How does a small protein grip a surface built largely from prolines and other nonpolar residues? Such side chains offer shapes to fit against but few hydrogen bonds, so polar partners must be found mostly on the backbone. That is the problem at this site on our target, a pyridoxamine 5'-phosphate oxidase family protein from Pseudomonadota.

Here is the target: MKVESQQNHDLTQLSKLIENIPVCMLSSIDASGALVSRPMAPLEMTYDGAIWFFTDLNSGKVGHLECANLSFVSESNGTYVSISGAAEICQDQVHVENLWTPFARPWFPDGPQSNNIGLLKFLPNAAEYWDAPHSKLVRIFAVAASVIASKPVGMGDHDTLTSLTKPVQNSIDRQII

And here is our starting design, a helical minibinder of 67 residues: GKEKKMSKDEKMTKKEYMRAFDQSFMMAIIMLADAIDRGDEEAEKKAKELIEAAKELRKEYEKNHPQ

Here is the predicted structure of the unmutated complex.
Amino acid sequence: MKVESQQNHDLTQLSKLIENIPVCMLSSIDASGALVSRPMAPLEMTYDGAIWFFTDLNSGKVGHLECANLSFVSESNGTYVSISGAAEICQDQVHVENLWTPFARPWFPDGPQSNNIGLLKFLPNAAEYWDAPHSKLVRIFAVAASVIASKPVGMGDHDTLTSLTKPVQNSIDRQII
Amino acid sequence: GKEKKMSKDEKMTKKEYMRAFDQSFMMAIIMLADAIDRGDEEAEKKAKELIEAAKELRKEYEKNHPQ
């Protein structure tokens, strides 16, 4: 995965855990309310922490995913990563062309100018990982208090700064067994 | 020598190309395993084609970038 410099230390830490893992699982809620998962090839992690994928606009499975998760596994490193967030579909031809490699052509035979190629943007809001060699659970960050603090405040003083500040948890030492 | 489409290949390092190969190859292998488990012969054939296409693209890249 191509990784830009991340906007903060937590996203930098997350990027280092996942940047060399070539395939992850995307989990989401389908139209029936079922939790479903599919393998995905992450292409890029941008400055804002967004993780980008190619997607087929004609699949009919694509929409706005308010509640989604990425799971990354490296058995060789004993690392397991869970990333909660939201995903959306973006039609951005310039960005498609910037991410395009020849190895995408078997999947999209018409090339980067294909009208059925789009981007899935996943934006993290919480991440944690398990370091199996050290029997540790580490939380990198959690759901931002900004969701709560972005509520209209007729009364003033809790409203403003927590929407820009995410709770930060560096690690929680928890033995798995 | 022969001029290739250098402007496209010059956007990526060898390391970036090998990562893109690894992703395409692993996705096709996962597709193959899933197709076999379901008994989906059409998907199995497609997955095998994707595997070979990824291998041919890798051979072409290595031929043009011998480092």
């Amino acid at each position: 995965m191509k990784v830009e410099s991340q906007q903060n230390h937590d996203l930098t830490q997350l990027s280092k855990l996942i940047e060399n893992i070539p395939v992850c699982m995307l989990s989401s809620i389908d139209a029936s309310g079922a939790l479903v998962s599919r393998p995905m090839a992450p292409l890029e992690m941008t400055y804002d922490g967004a993780i980008w994928f190619f997607t087929d606009l004609n699949s009919g499975k694509v929409g706005h995913l308010e509640c989604a998760n990425l799971s990354f596994v490296s058995e060789s490193n004993g690392t397991y990563v869970s990333i909660s967030g939201a995903a959306e579909i973006c039609q951005d031809q310039v960005h498609v062309e910037n991410l395009w490699t020849p190895f995408a052509r078997p999947w999209f035979p018409d090339g980067p100018q294909s009208n059925n190629i789009g981007l899935l943007k996943f934006l993290p809001n919480a991440a944690e990982y398990w370091d199996a060699p050290h029997s540790k659970l580490v939380r990198i960050f959690a759901v931002a208090a900004s969701v709560i603090a972005s509520k209209p405040v007729g009364m003033g003083d809790h409203d403003t700064l927590t929407s820009l500040t995410k709770p930060v948890q560096n690690s929680i030492d928890r033995q798995i067994i | 020598g022969k001029e290739k489409k250098m402007s496209k290949d010059e956007k990526m390092t060898k390391k970036e190309y090998m990562r893109a190969f690894d992703q395409s190859f692993m996705m096709a292998i996962i597709m193959l395993a899933d197709a076999i488990d379901r008994g989906d012969e059409e998907a199995e054939k497609k997955a095998k084609e994707l595997i070979e296409a990824a291998k041919e693209l890798r051979k072409e890249y290595e031929k043009n970038h011998p480092q």

The binder's second helix lies across target residues P22, V23, P39 to P42, F103 and W107, while its third helix meets target P102, F103, P106 and W107. All the structures and outcomes we discuss are computed, and experiments might tell a different story.

## Position 24

We begin in the second helix with S to F at position 24, which is predicted to impair binding. The serine rests against target F103 and hydrogen-bonds to its backbone and to target W107. Phenylalanine cannot make those bonds and probably needs too much room, though the mutant cannot be placed reliably enough to check. We keep the starting design.

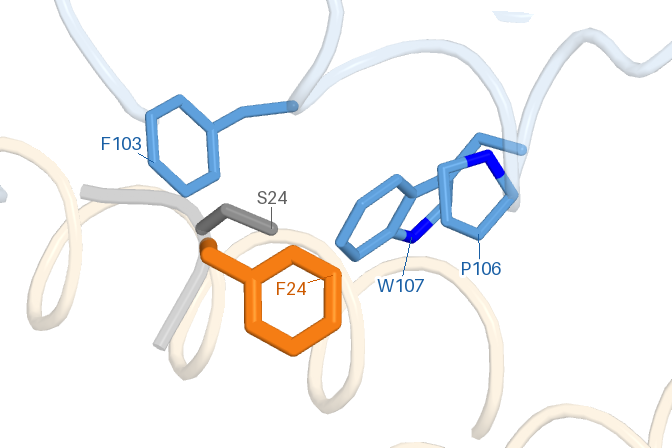
S to F at binder position 24, with the old side chain in gray, the new one in orange, and target F103, P106 and W107 in blue. In every panel, a dashed line is a polar contact in that particular model; the discussion ignores those that don't recur across predictions.

## Positions 19, 27 and 58

Next come R to Y at position 19, M to W at position 27 and R to Y at position 58. Together they are predicted to be deleterious, and the binder's placement becomes uncertain. Both arginines only graze the target, whereas the methionine nestles among target V23, P39, M40, A41 and W107. Tryptophan may overfill that space, but we cannot single it out.

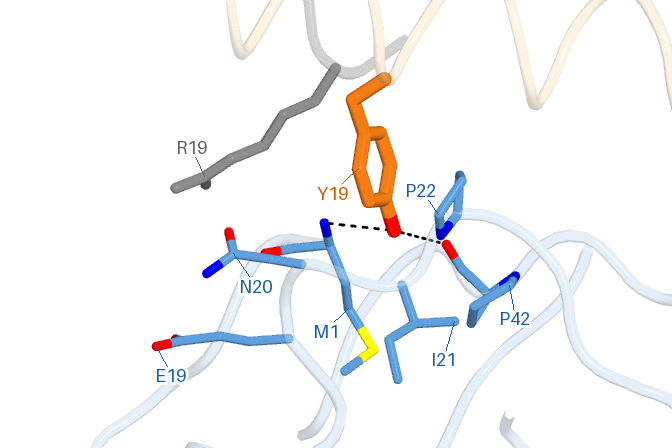
R to Y at binder position 19, with target M1, E19 to P22, and P42.

## Position 50

In the third helix, L to H at position 50 is predicted to impair binding. Leucine covers the rings of target P106 and W107. We have no trustworthy structure for the mutant, but a polar histidine plausibly suits that greasy patch less well.

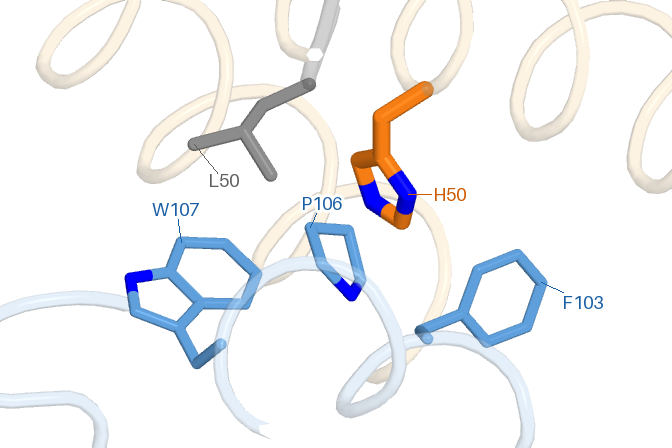
L to H at binder position 50, beside target F103, P106 and W107.

## Positions 20, 23 and 50

Now take A to Y at position 20, Q to W at position 23 and L to M at position 50. This set is predicted to be deleterious, with no clear binding geometry. The alanine sits against target T101 and F103, and the glutamine hydrogen-bonds to the backbone of target P22 and P42. Crowding, lost bonds or altered packing at binder position 50 could each contribute.

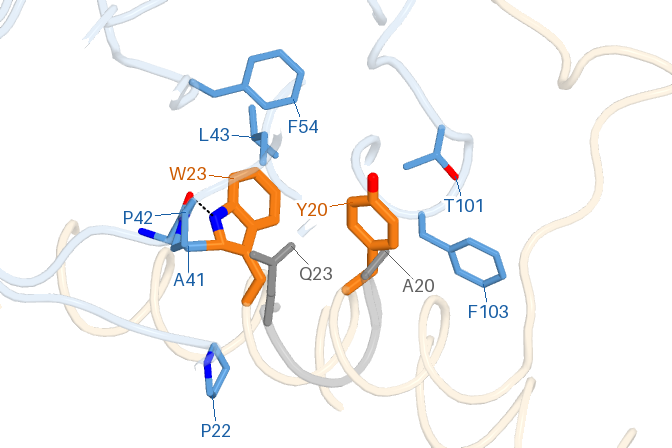
Q to W at binder position 23 and A to Y at position 20, with target residues including P22, P42, T101 and F103.

## Positions 23, 46 and 50

Combining Q to F at position 23, K to H at position 46 and L to F at position 50 is predicted to impair binding. The lysine has no lasting contact with the target, so suspicion falls on losing the glutamine's bonds or the leucine's fit. Without a dependable model of the complex, it remains a suspicion.

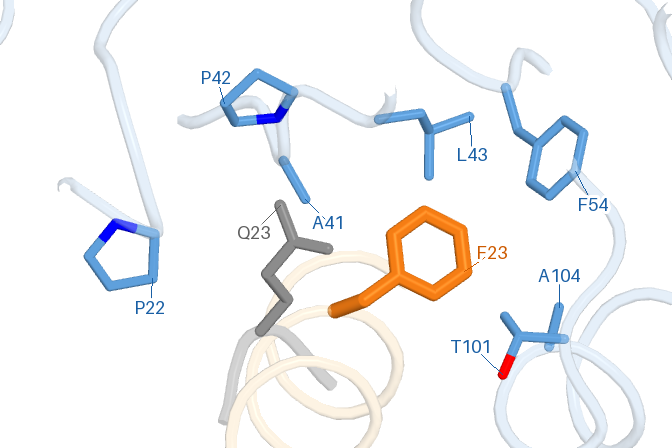
Q to F at binder position 23, with target residues including P22, A41 and P42.

## Positions 12, 53 and 57

What about M to I at position 12, A to V at position 53 and L to F at position 57? The mutant is predicted to be deleterious, and where it sits is unclear. Originally, the loop methionine touches target T101, the alanine meets target P106, and the leucine spans target P102, F103 and P106. All the replacements are nonpolar, which suggests a problem of shape.

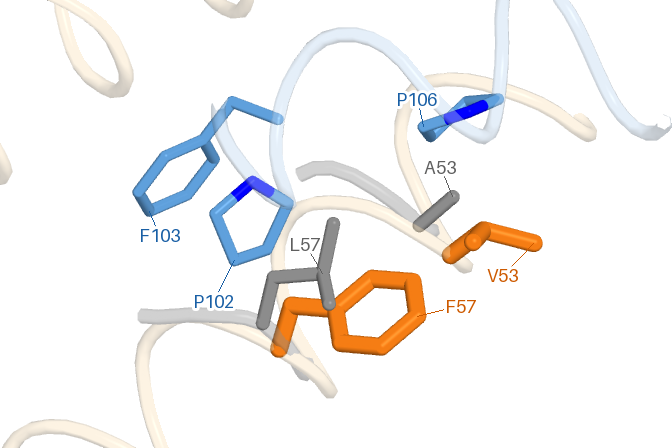
L to F at binder position 57 and A to V at position 53, laid onto the earlier design's pose beside target P102, F103 and P106.

## Position 58

Still working from the starting design, we make R to F at position 58, and it is predicted to improve binding greatly. Both side chains merely brush target F103, so direct contact does not explain the gain. Elsewhere, binder R19 gains a hydrogen bond to the backbone of target P42, binder A28 meets target W107, and binder Y61 meets target P102, while binder Y17 loses its packing against target F103. Perhaps the helices settle differently. This becomes the best design so far, and we carry F58 forward.

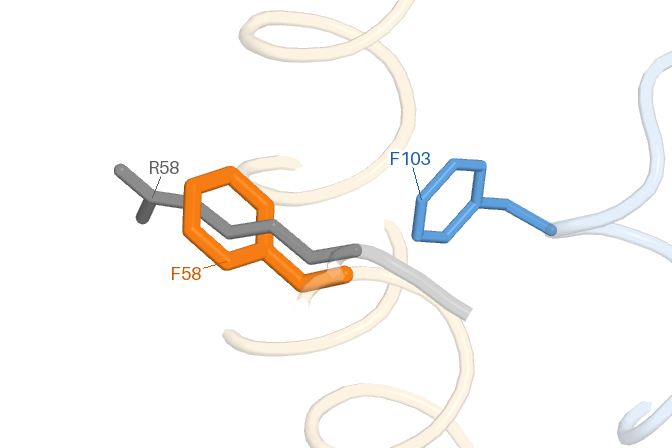
R to F at binder position 58, with target F103.

## Back to position 50

On this background, L to N at position 50 is predicted to be strongly deleterious. Asparagine still touches target P106 and W107, but its amide, like histidine earlier, is probably too polar for them. Among other changes, binder S24 loses its hydrogen bond to target W107, and binder R19 its bond to target P42. Notice that a contact can survive without being a good match.

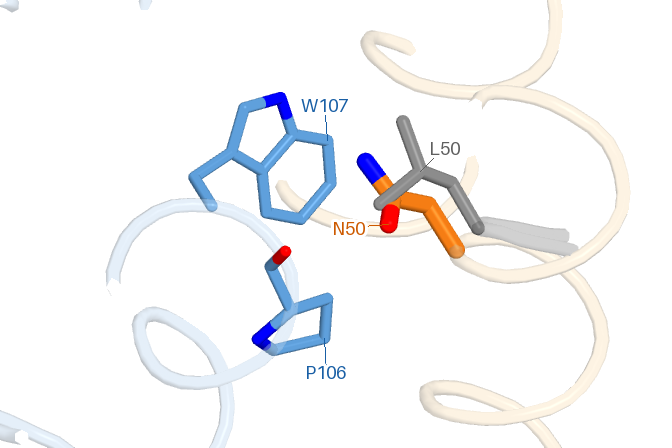
L to N at binder position 50, beside target P106 and W107.

## Position 57

The swap of L to E at position 57 is predicted to impair binding. Glutamate stays against target P102 and F103 but gives up P106, and binder R19 loses its hold on target M1, E19 and I21. A likely cost is placing a charge against nonpolar rings, which cannot replace the water it sheds.

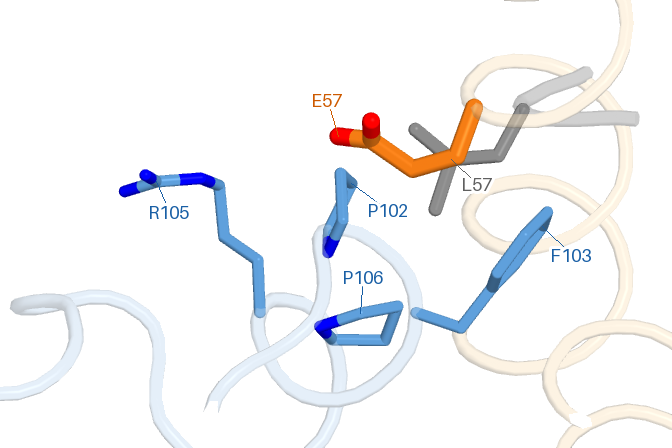
L to E at binder position 57, with target P102, F103, R105 and P106.

## Position 23

Here we change only Q to Y at position 23, which is predicted to impair binding severely. No convincing arrangement emerges. The glutamine lies against target P22 and A41 while its amide bonds to the target backbone, and a stiff ring probably cannot do both jobs. That also fits the earlier mutants carrying tryptophan or phenylalanine here.

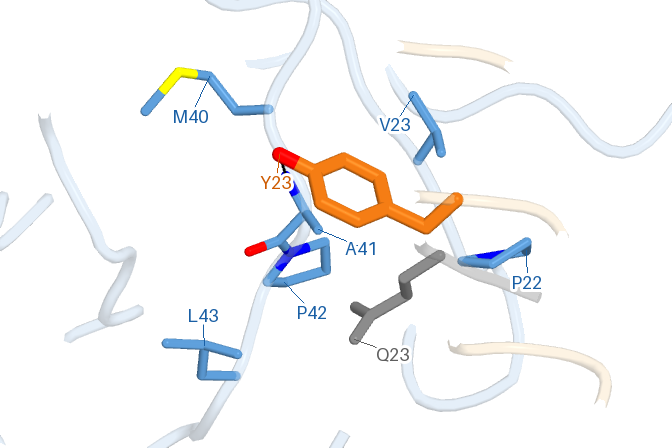
Q to Y at binder position 23, with target P22, V23 and M40 to L43.

## Positions 24, 57 and 61

This mutant has S to W at position 24, L to Y at position 57 and Y to R at position 61. It is predicted to be highly deleterious, and its contacts are uncertain. It removes the serine that bonds to target W107, along with the leucine and tyrosine that cover target P102 and F103. Any of these losses could matter.

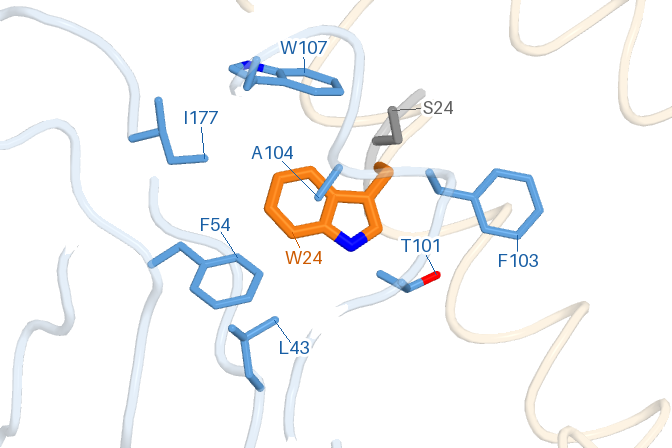
S to W at binder position 24, with target residues including T101, F103 and W107.

## Positions 9, 17 and 27

Now consider D to L at position 9, Y to M at position 17 and M to L at position 27. Together they are predicted to be strongly beneficial. In the first helix, where aspartate makes no steady contact, leucine reaches target P102 and F103. Methionine settles against target F103, which the tyrosine only skims. Binder L27 keeps target V23, P39 and W107 but lets go of M40.

Binder K8, M12 and D22 also gain packing against target P102, F103 and P22, respectively, while binder Y61 withdraws. Better burial of target P102 and F103 may explain the result, although no single swap can take the credit. All three join F58 in the best design so far.

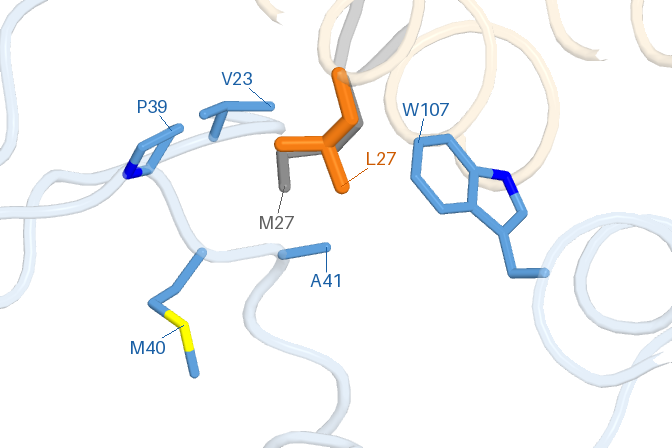
M to L at binder position 27, among target V23, P39, M40, A41 and W107.

## Position 34

Next, D to E at position 34 is predicted to impair binding sharply, leaving the complex poorly defined. The aspartate has no persistent target contact, and glutamate adds just a methylene group while keeping the charge. The contacts offer no explanation.

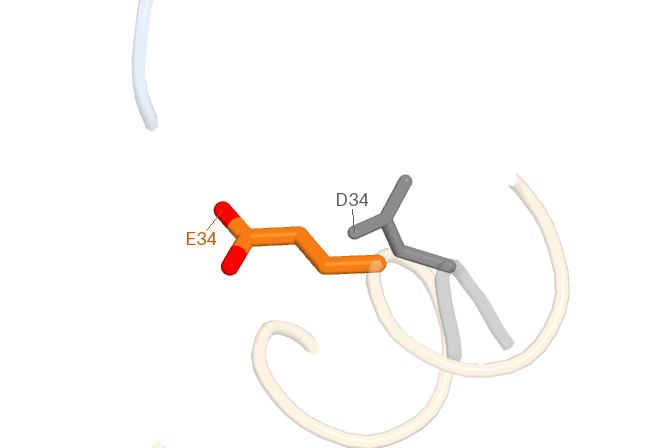
D to E at binder position 34, laid onto the earlier design's pose, with no target residue close enough to draw.

## Back to position 24

We revisit S to F at position 24 on the current background, where it is predicted to be strongly deleterious. The hydroxyl that bonds to target W107 is gone, and again the binder finds no reliable seat. Every large ring tried here points toward a tight space that suits a small polar group.

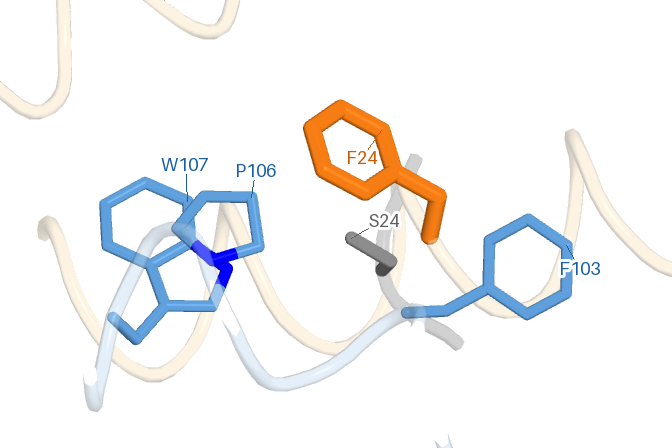
S to F at binder position 24, with target F103, P106 and W107.

## Position 54

Changing A to M at position 54 is predicted to impair binding greatly. This third-helix alanine makes only glancing contact with target F103. A longer side chain might crowd the interface or the binder's own helices, but the modelled complex is too uncertain to say.

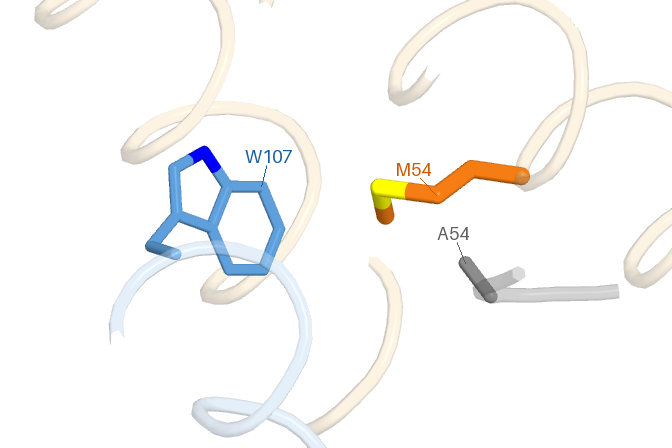
A to M at binder position 54, with target W107.

## What this target wants

The best design overall carries L9, M17, L27 and F58. It has a confidently modelled interface and is predicted to bind far better than the start.

Here is its sequence: GKEKKMSKLEKMTKKEMMRAFDQSFMLAIIMLADAIDRGDEEAEKKAKELIEAAKELFKEYEKNHPQ

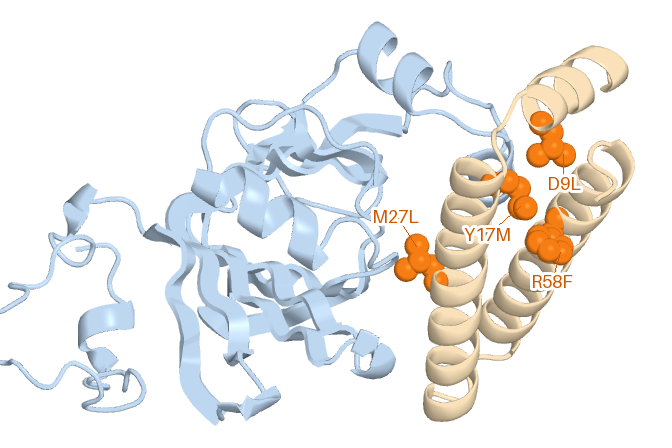
The whole final complex, with the target in pale blue, the binder in pale orange, and side chains that differ from the start as orange spheres.

The predictions favor close nonpolar cover of the target's rings. Binder L9, M12, M17, A20, F21 and L57 surround target F103. Binder A28, M31, L50 and A53 cover the patch formed by target P106 and W107, while binder M26, L27 and I30 cover target P22, V23 and P39. Phenylalanine is also favored over arginine at binder position 58, despite little direct contact.

Within that packing, the predictions favor well-placed hydrogen-bonding groups: binder K8, R19 and Q23 for the target backbone, and the small binder S24 for target W107. On the binder, they argue against aromatic rings at positions 23 and 24, polar or charged replacements for the leucines at 50 and 57, and lengthening A54 or, for reasons we cannot see, D34.